Side-chain recognition between a nanobody and an HxlR-type protein

A protein surface rich in arginine and glutamate poses a chemical problem for any binder. Its charged groups are well solvated, and a partner that covers them must repay the loss of water with hydrogen bonds, salt bridges or close packing. The target here, an HTH hxlR-type domain-containing protein, presented such a surface, spread over helices and strands and interspersed with nonpolar side chains.

The target sequence was: MSRKNTCTAEEAAGREVCTVLDVLGRVSGKWSLGVLSETTRGPVRFAELERSLNGISRRILTLTLRQLEENGLLIRTVYPTVPPKVEYTATDEARELYAQLTGLTTWAARHATATTQTDPLSDSAHDRPDMTR

The starting binder was a nanobody with the sequence: EVQLVESGGGVVQPGGSLRLSCAASGFTLDKAVNYWYRQAAGIERELIASITRKLFDHYVDSVKGRFTISRDNSENTMYLQMNSLRAEDTGLYYCAAIPEDLDGETGVDYWGQGTLVTVSS

Residues were numbered sequentially along each chain, without an antibody numbering scheme. Each mutant was made from the best design so far, called the working design, and compared with it. All structures and binding effects were computed, and only experiment could confirm them.

The first mutant was Y35R/F56W. Binder Y35, in CDR1, had hydrogen-bonded to target E69, while F56, in CDR2, had rested against target L73 and E93 and shared a backbone hydrogen bond with N71. The prediction for the pair was a probable loss in affinity. No reliable binding arrangement emerged, so neither mutation could be singled out, and the starting sequence remained the working design.

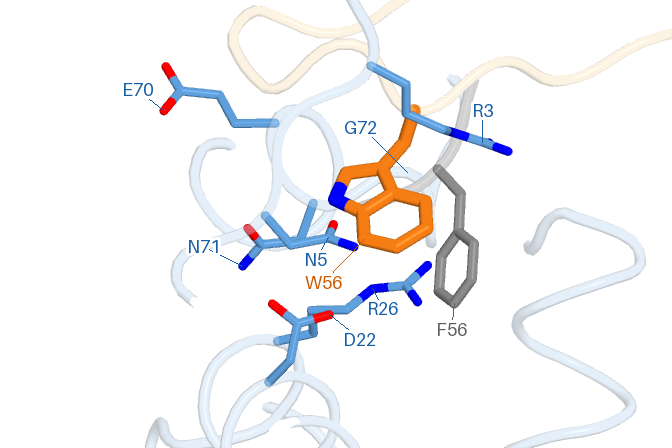
F56W near target R26, N71 and G72, with the old side chain in gray, the new one in orange and target residues in blue. Only one of the repeated predictions is pictured each time, with dashes for its possible hydrogen bonds; the discussion ignores those that don't recur across predictions.

K54D/D103Q altered two charges. Binder K54, in CDR2, had paired with target E70 and touched N71 and the like-charged R26, and D103, in CDR3, had paired with target R58. With these mutations, the modelled complex seemed more loosely bound. Its geometry was uncertain, but losing two salt bridges and placing an acid near target E70 offered a plausible explanation.

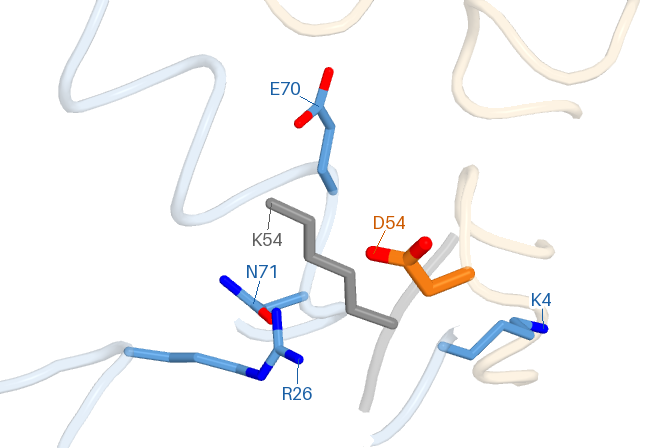
K54D, laid onto the earlier pose, near target R26, E70 and N71.

In V33K/R53Y, lysine replaced a CDR1 valine that had lain against target E69 and E70, and tyrosine replaced a CDR2 arginine salt-bridged to that same E70. For this mutant, the predicted strength of binding shrank. The binder could not be placed with confidence. A new positive charge near the glutamates apparently did not make up for the other changes.

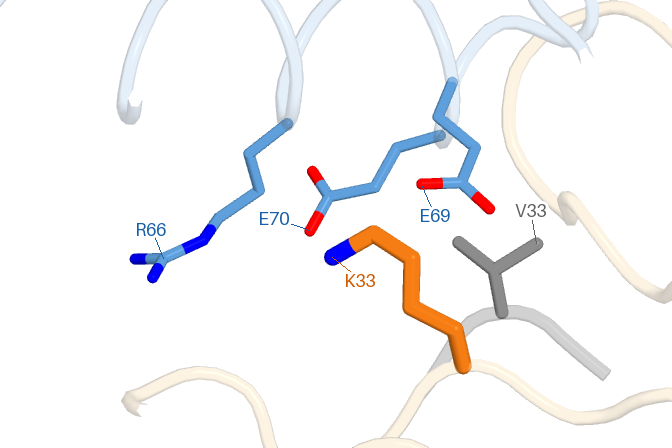
V33K beside target R66, E69 and E70.

V33N changed only the valine lying against target E69 and E70. By the calculation, it probably left the binder holding the target more tightly, and the mutant became the working design. Binder N33 now hydrogen-bonded to target E69, suggesting that a small, neutral donor suited the carboxylate better than a hydrocarbon did. Elsewhere, binder Y37 gained a hydrogen bond to the backbone of target V78, K54 exchanged its salt bridge with target E70 for a hydrogen bond to N71, and F56 settled against target N71. Binder L47 and L55 lost their respective contacts with target I75 and R26.

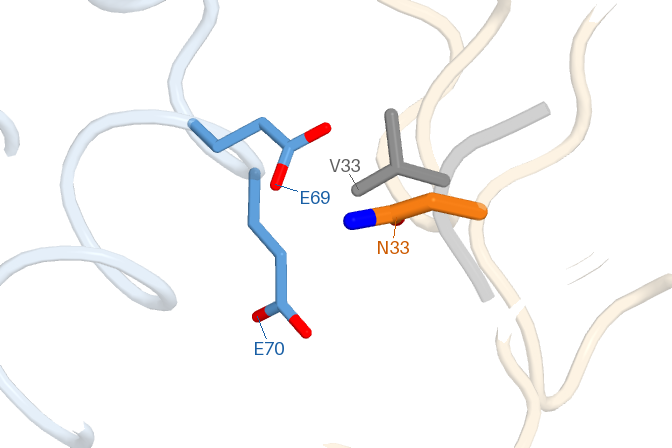
V33N beside target E69 and E70.

T106D was examined next, at a CDR3 threonine whose backbone had hydrogen-bonded to target R76. Computed binding was essentially unaffected, and the mutation was not kept. The aspartate lay against target V86 and formed no salt bridge, while binder D103 lost its bridge to target R58. Adding an acid near arginines was evidently not enough to help.

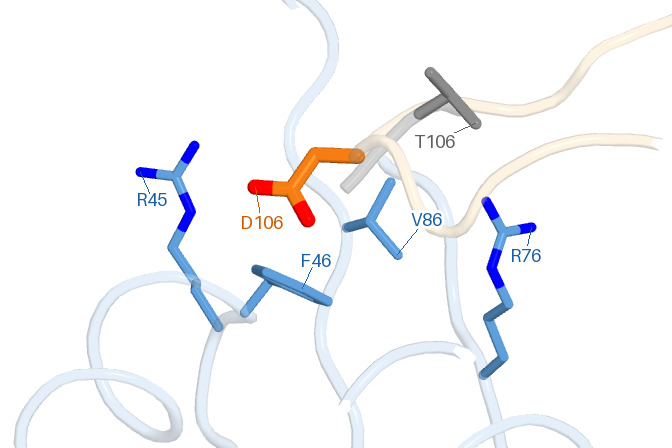
T106D among target R45, F46, R76 and V86.

Y35W/T52H enlarged two residues facing the target's glutamates. Binder Y35 had hydrogen-bonded to target E69, and T52, in CDR2, had touched target E70 and hydrogen-bonded to its backbone. Following these mutations, the binder was expected to bind far less tightly. No dependable complex was obtained. Both hydroxyl groups were gone and the larger rings may have crowded the helix, although their separate effects were unknown.

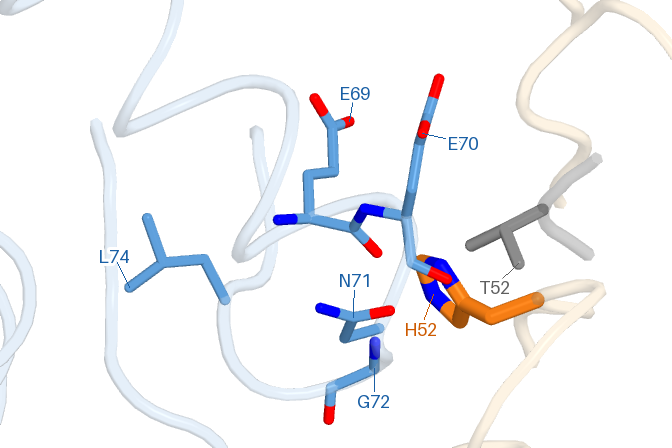
T52H near target E69, E70, N71 and G72.

K54Y/I98W introduced two aromatic residues. Binder K54 had hydrogen-bonded to target N71, and I98, in CDR3, had leaned on target R76. The calculation pointed to a large loss in affinity. The binding geometry was unresolved, leaving a lost hydrogen bond and excess bulk at either position as possible causes.

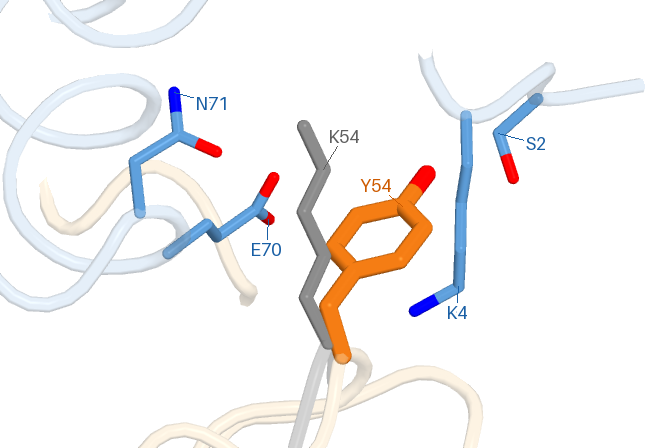
K54Y, laid onto the earlier pose, near target K4, E70 and N71.

F56N replaced a ring that, in the working design, lay against target R26, N71 and G72. With this single mutation, the modelled complex seemed much more loosely bound, and it had no well-defined arrangement. A phenyl ring offers a broad, flat face to arginine side chains and peptide groups, and the small polar amide probably could not cover the same surface.

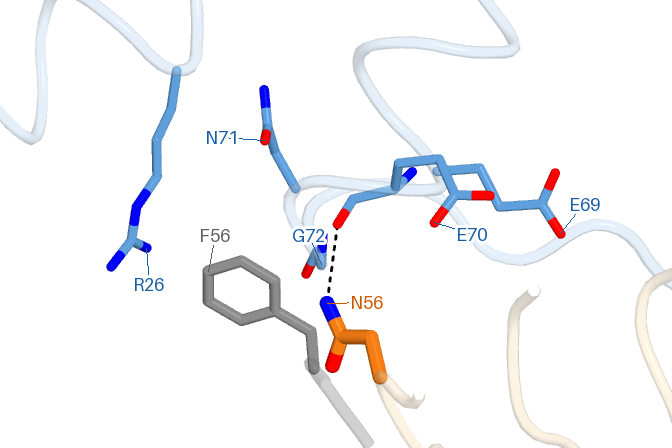
F56N near target R26, N71 and G72.

T106P put proline in place of the threonine whose backbone had bonded to target R76. For this mutant, the predicted strength of binding held about level, and the working design was unchanged. The binder shifted, bringing P106 against target F46. Binder D103 lost its salt bridge to target R58, G104 its backbone hydrogen bond to target Y88, and E105 its contact with target F46. This stretch of CDR3 seemed able to trade contacts at little cost.

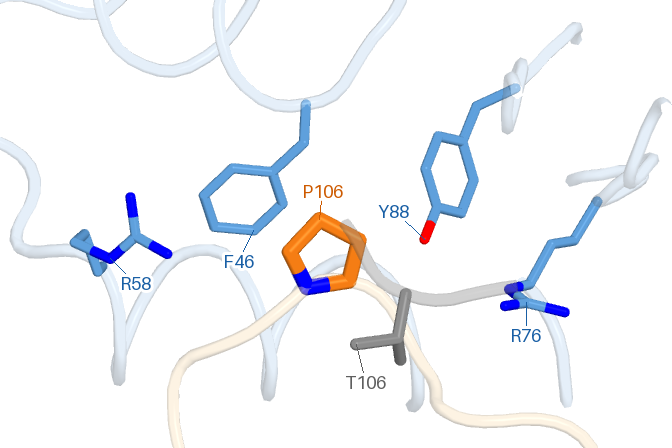
T106P among target F46, R58, R76 and Y88.

R53N/H58I changed two CDR2 residues, the arginine paired with target E70 and a histidine resting on target I75. As modelled, it probably left the binder holding the target far less tightly. No trustworthy contacts could be read. Asparagine could supply neither the charge nor the reach of arginine, but the histidine mutation may also have contributed.

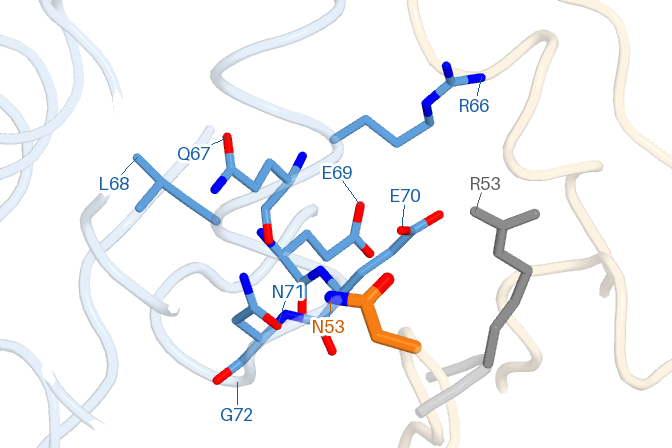
R53N, laid onto the earlier pose, near target R66, Q67 and E70.

F56S/D101T was then examined. Binder F56 had covered target R26, N71 and G72, and D101, in CDR3, had sat near the like-charged target E69. Predicted binding was greatly diminished, with no clear placement of the binder. Any relief of repulsion was probably outweighed by loss of the ring, consistent with F56N.

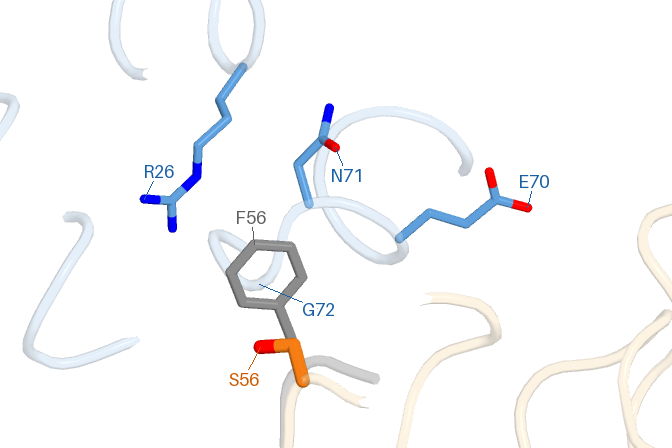
F56S, laid onto the earlier pose, near target R26, N71 and G72.

F56Q exchanged the same ring, lying on target R26, N71 and G72, for an amide one carbon longer than asparagine. Following this mutation, the binder was expected to bind much less tightly. The complex was again ill defined. Extra length apparently could not stand in for an aromatic surface.

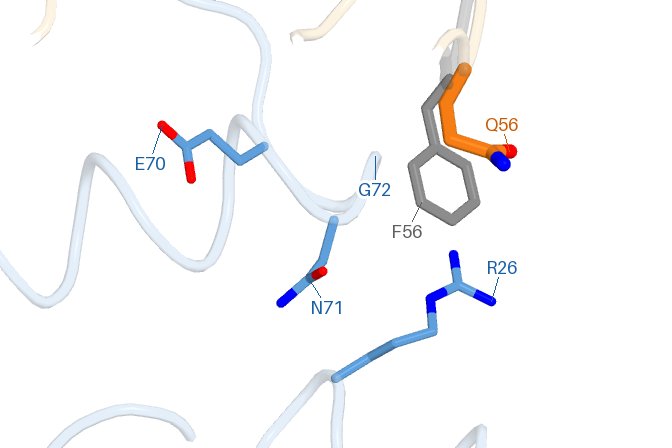
F56Q, laid onto the earlier pose, near target R26, E70, N71 and G72.

R53Y/F56P replaced both the arginine bridged to target E70 and the ring beside target N71. The computed verdict was a large loss in affinity, without a credible structure for the complex. Two interactions had been removed at once, and proline may also have distorted the CDR2 backbone.

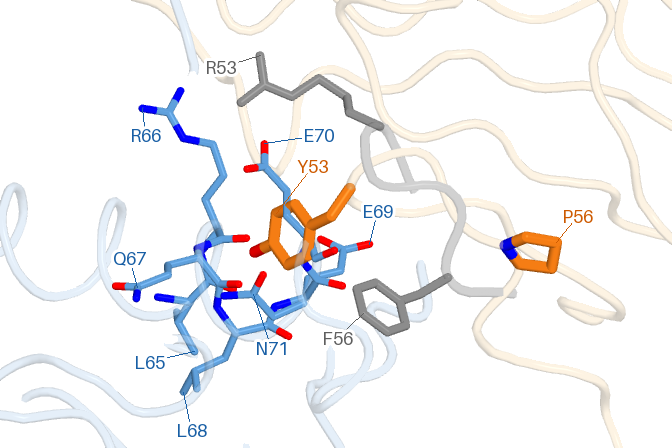
R53Y/F56P, laid onto the earlier pose, near target R66, E69, E70 and N71.

F56W/D103E lengthened or enlarged two side chains, the phenyl ring on target R26, N71 and G72 and the aspartate paired with target R58. With these mutations, the modelled complex seemed about as tightly bound, and neither was carried forward. Binder W56 covered the same three residues, E103 paired with target R59 instead, and binder R53 gained packing against target E70. The result supported a preference for an aromatic ring at binder position 56. It also cast suspicion on Y35R in the first mutant, although that had a different background.

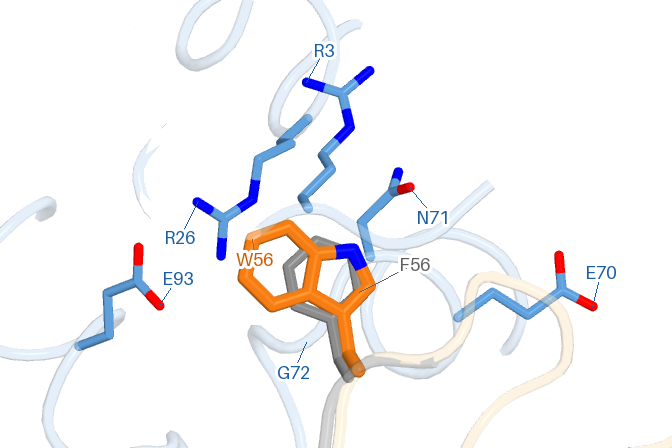
F56W near target R26, N71, G72 and E93.

F56K/G107T replaced the ring on target R26, N71 and G72, along with a CDR3 glycine that had only grazed target R76, V78, P84 and V86. For this mutant, the predicted strength of binding fell sharply. Its contacts could not be established. Lysine lacked a flat face and may have been repelled by target R26, while the threonine's share remained unknown.

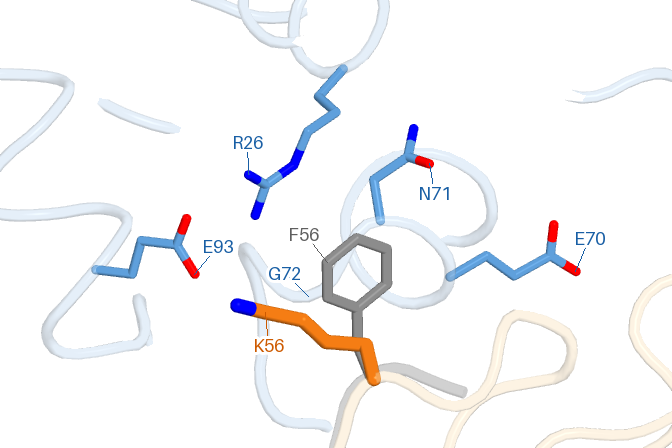
F56K, laid onto the earlier pose, near target R26, N71 and G72.

I98L/E105W lay wholly in CDR3. Binder I98 had leaned on target R76, and E105 had touched target F46 and formed a salt bridge with R58. By the calculation, the pair probably left the binder holding the target more tightly, and both mutations joined V33N in the working design. The binder shifted, with L98 still against target R76 and W105 against target T62. Binder D103 lost its bridge to target R58, and G104 its backbone bond to target Y88. Burying an indole may have been worth more than exposed salt bridges, but the contacts alone did not explain the gain or assign it to either mutation.

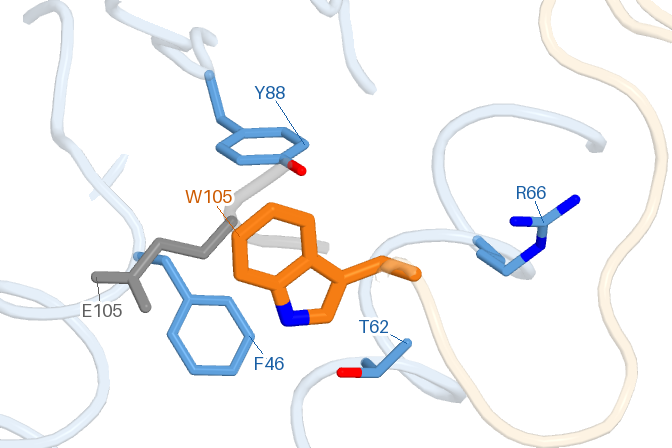
E105W, with the old binder laid onto the new pose, near target F46, T62, R66 and Y88.

L55G/G104P was examined at two residues, in CDR2 and CDR3 respectively, that had no persistent target contact in the working design. Computed binding was enhanced, and both mutations were kept. Binder G55 still made no lasting contact, whereas P104 rested on target T62 and formed backbone hydrogen bonds to target R76 and Y88. Binder Y35 also gained a hydrogen bond to target R76. Proline may have held the loop in a shape suited to these bonds, though a contribution from the glycine could not be excluded.

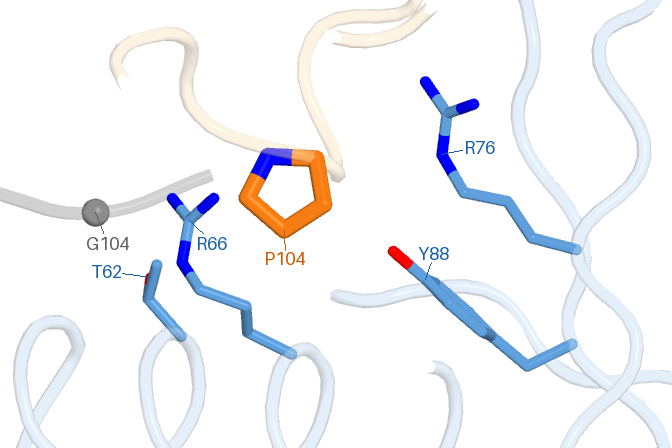
G104P, with the old binder laid onto the new pose, near target T62, R66, R76 and Y88.

The best design of the series carried V33N/L55G/I98L/G104P/E105W. It was predicted to bind far better than the starting nanobody, and its interface was modelled with confidence.

Its sequence was: EVQLVESGGGVVQPGGSLRLSCAASGFTLDKANNYWYRQAAGIERELIASITRKGFDHYVDSVKGRFTISRDNSENTMYLQMNSLRAEDTGLYYCAALPEDLDPWTGVDYWGQGTLVTVSS

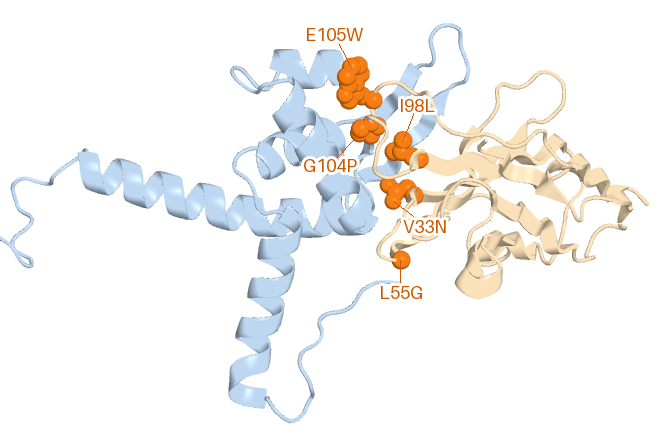
The whole final complex, with the target in pale blue, the binder in pale orange and the side chains that differ from the start as orange spheres.

Taken together, the predictions favored a binder that met target E69, E70 and N71 with polar partners. Binder N33 and Y35 hydrogen-bonded to target E69, T52 and R53 engaged the backbone and charge of target E70, and K54 bonded to target N71. Beside them, binder position 56 called for an aromatic ring, phenylalanine or tryptophan, over target R26, N71 and G72.

In CDR3, the favored combination placed L98 and the acidic D109 against target R76, proline at 104 against target T62, and tryptophan at 105, which in the final complex lay against target F46, R58 and T62. Framework residues extended the interface, with Y37 and W111 on target V78 and K64 paired with target D92, although these were never varied. The CDR3 salt bridges to target R58 appeared dispensable. The predictions argued most directly against nonaromatic polar residues at binder position 56. They also discouraged replacing binder Y35, T52, R53 or K54, a caution that rested on double mutants alone.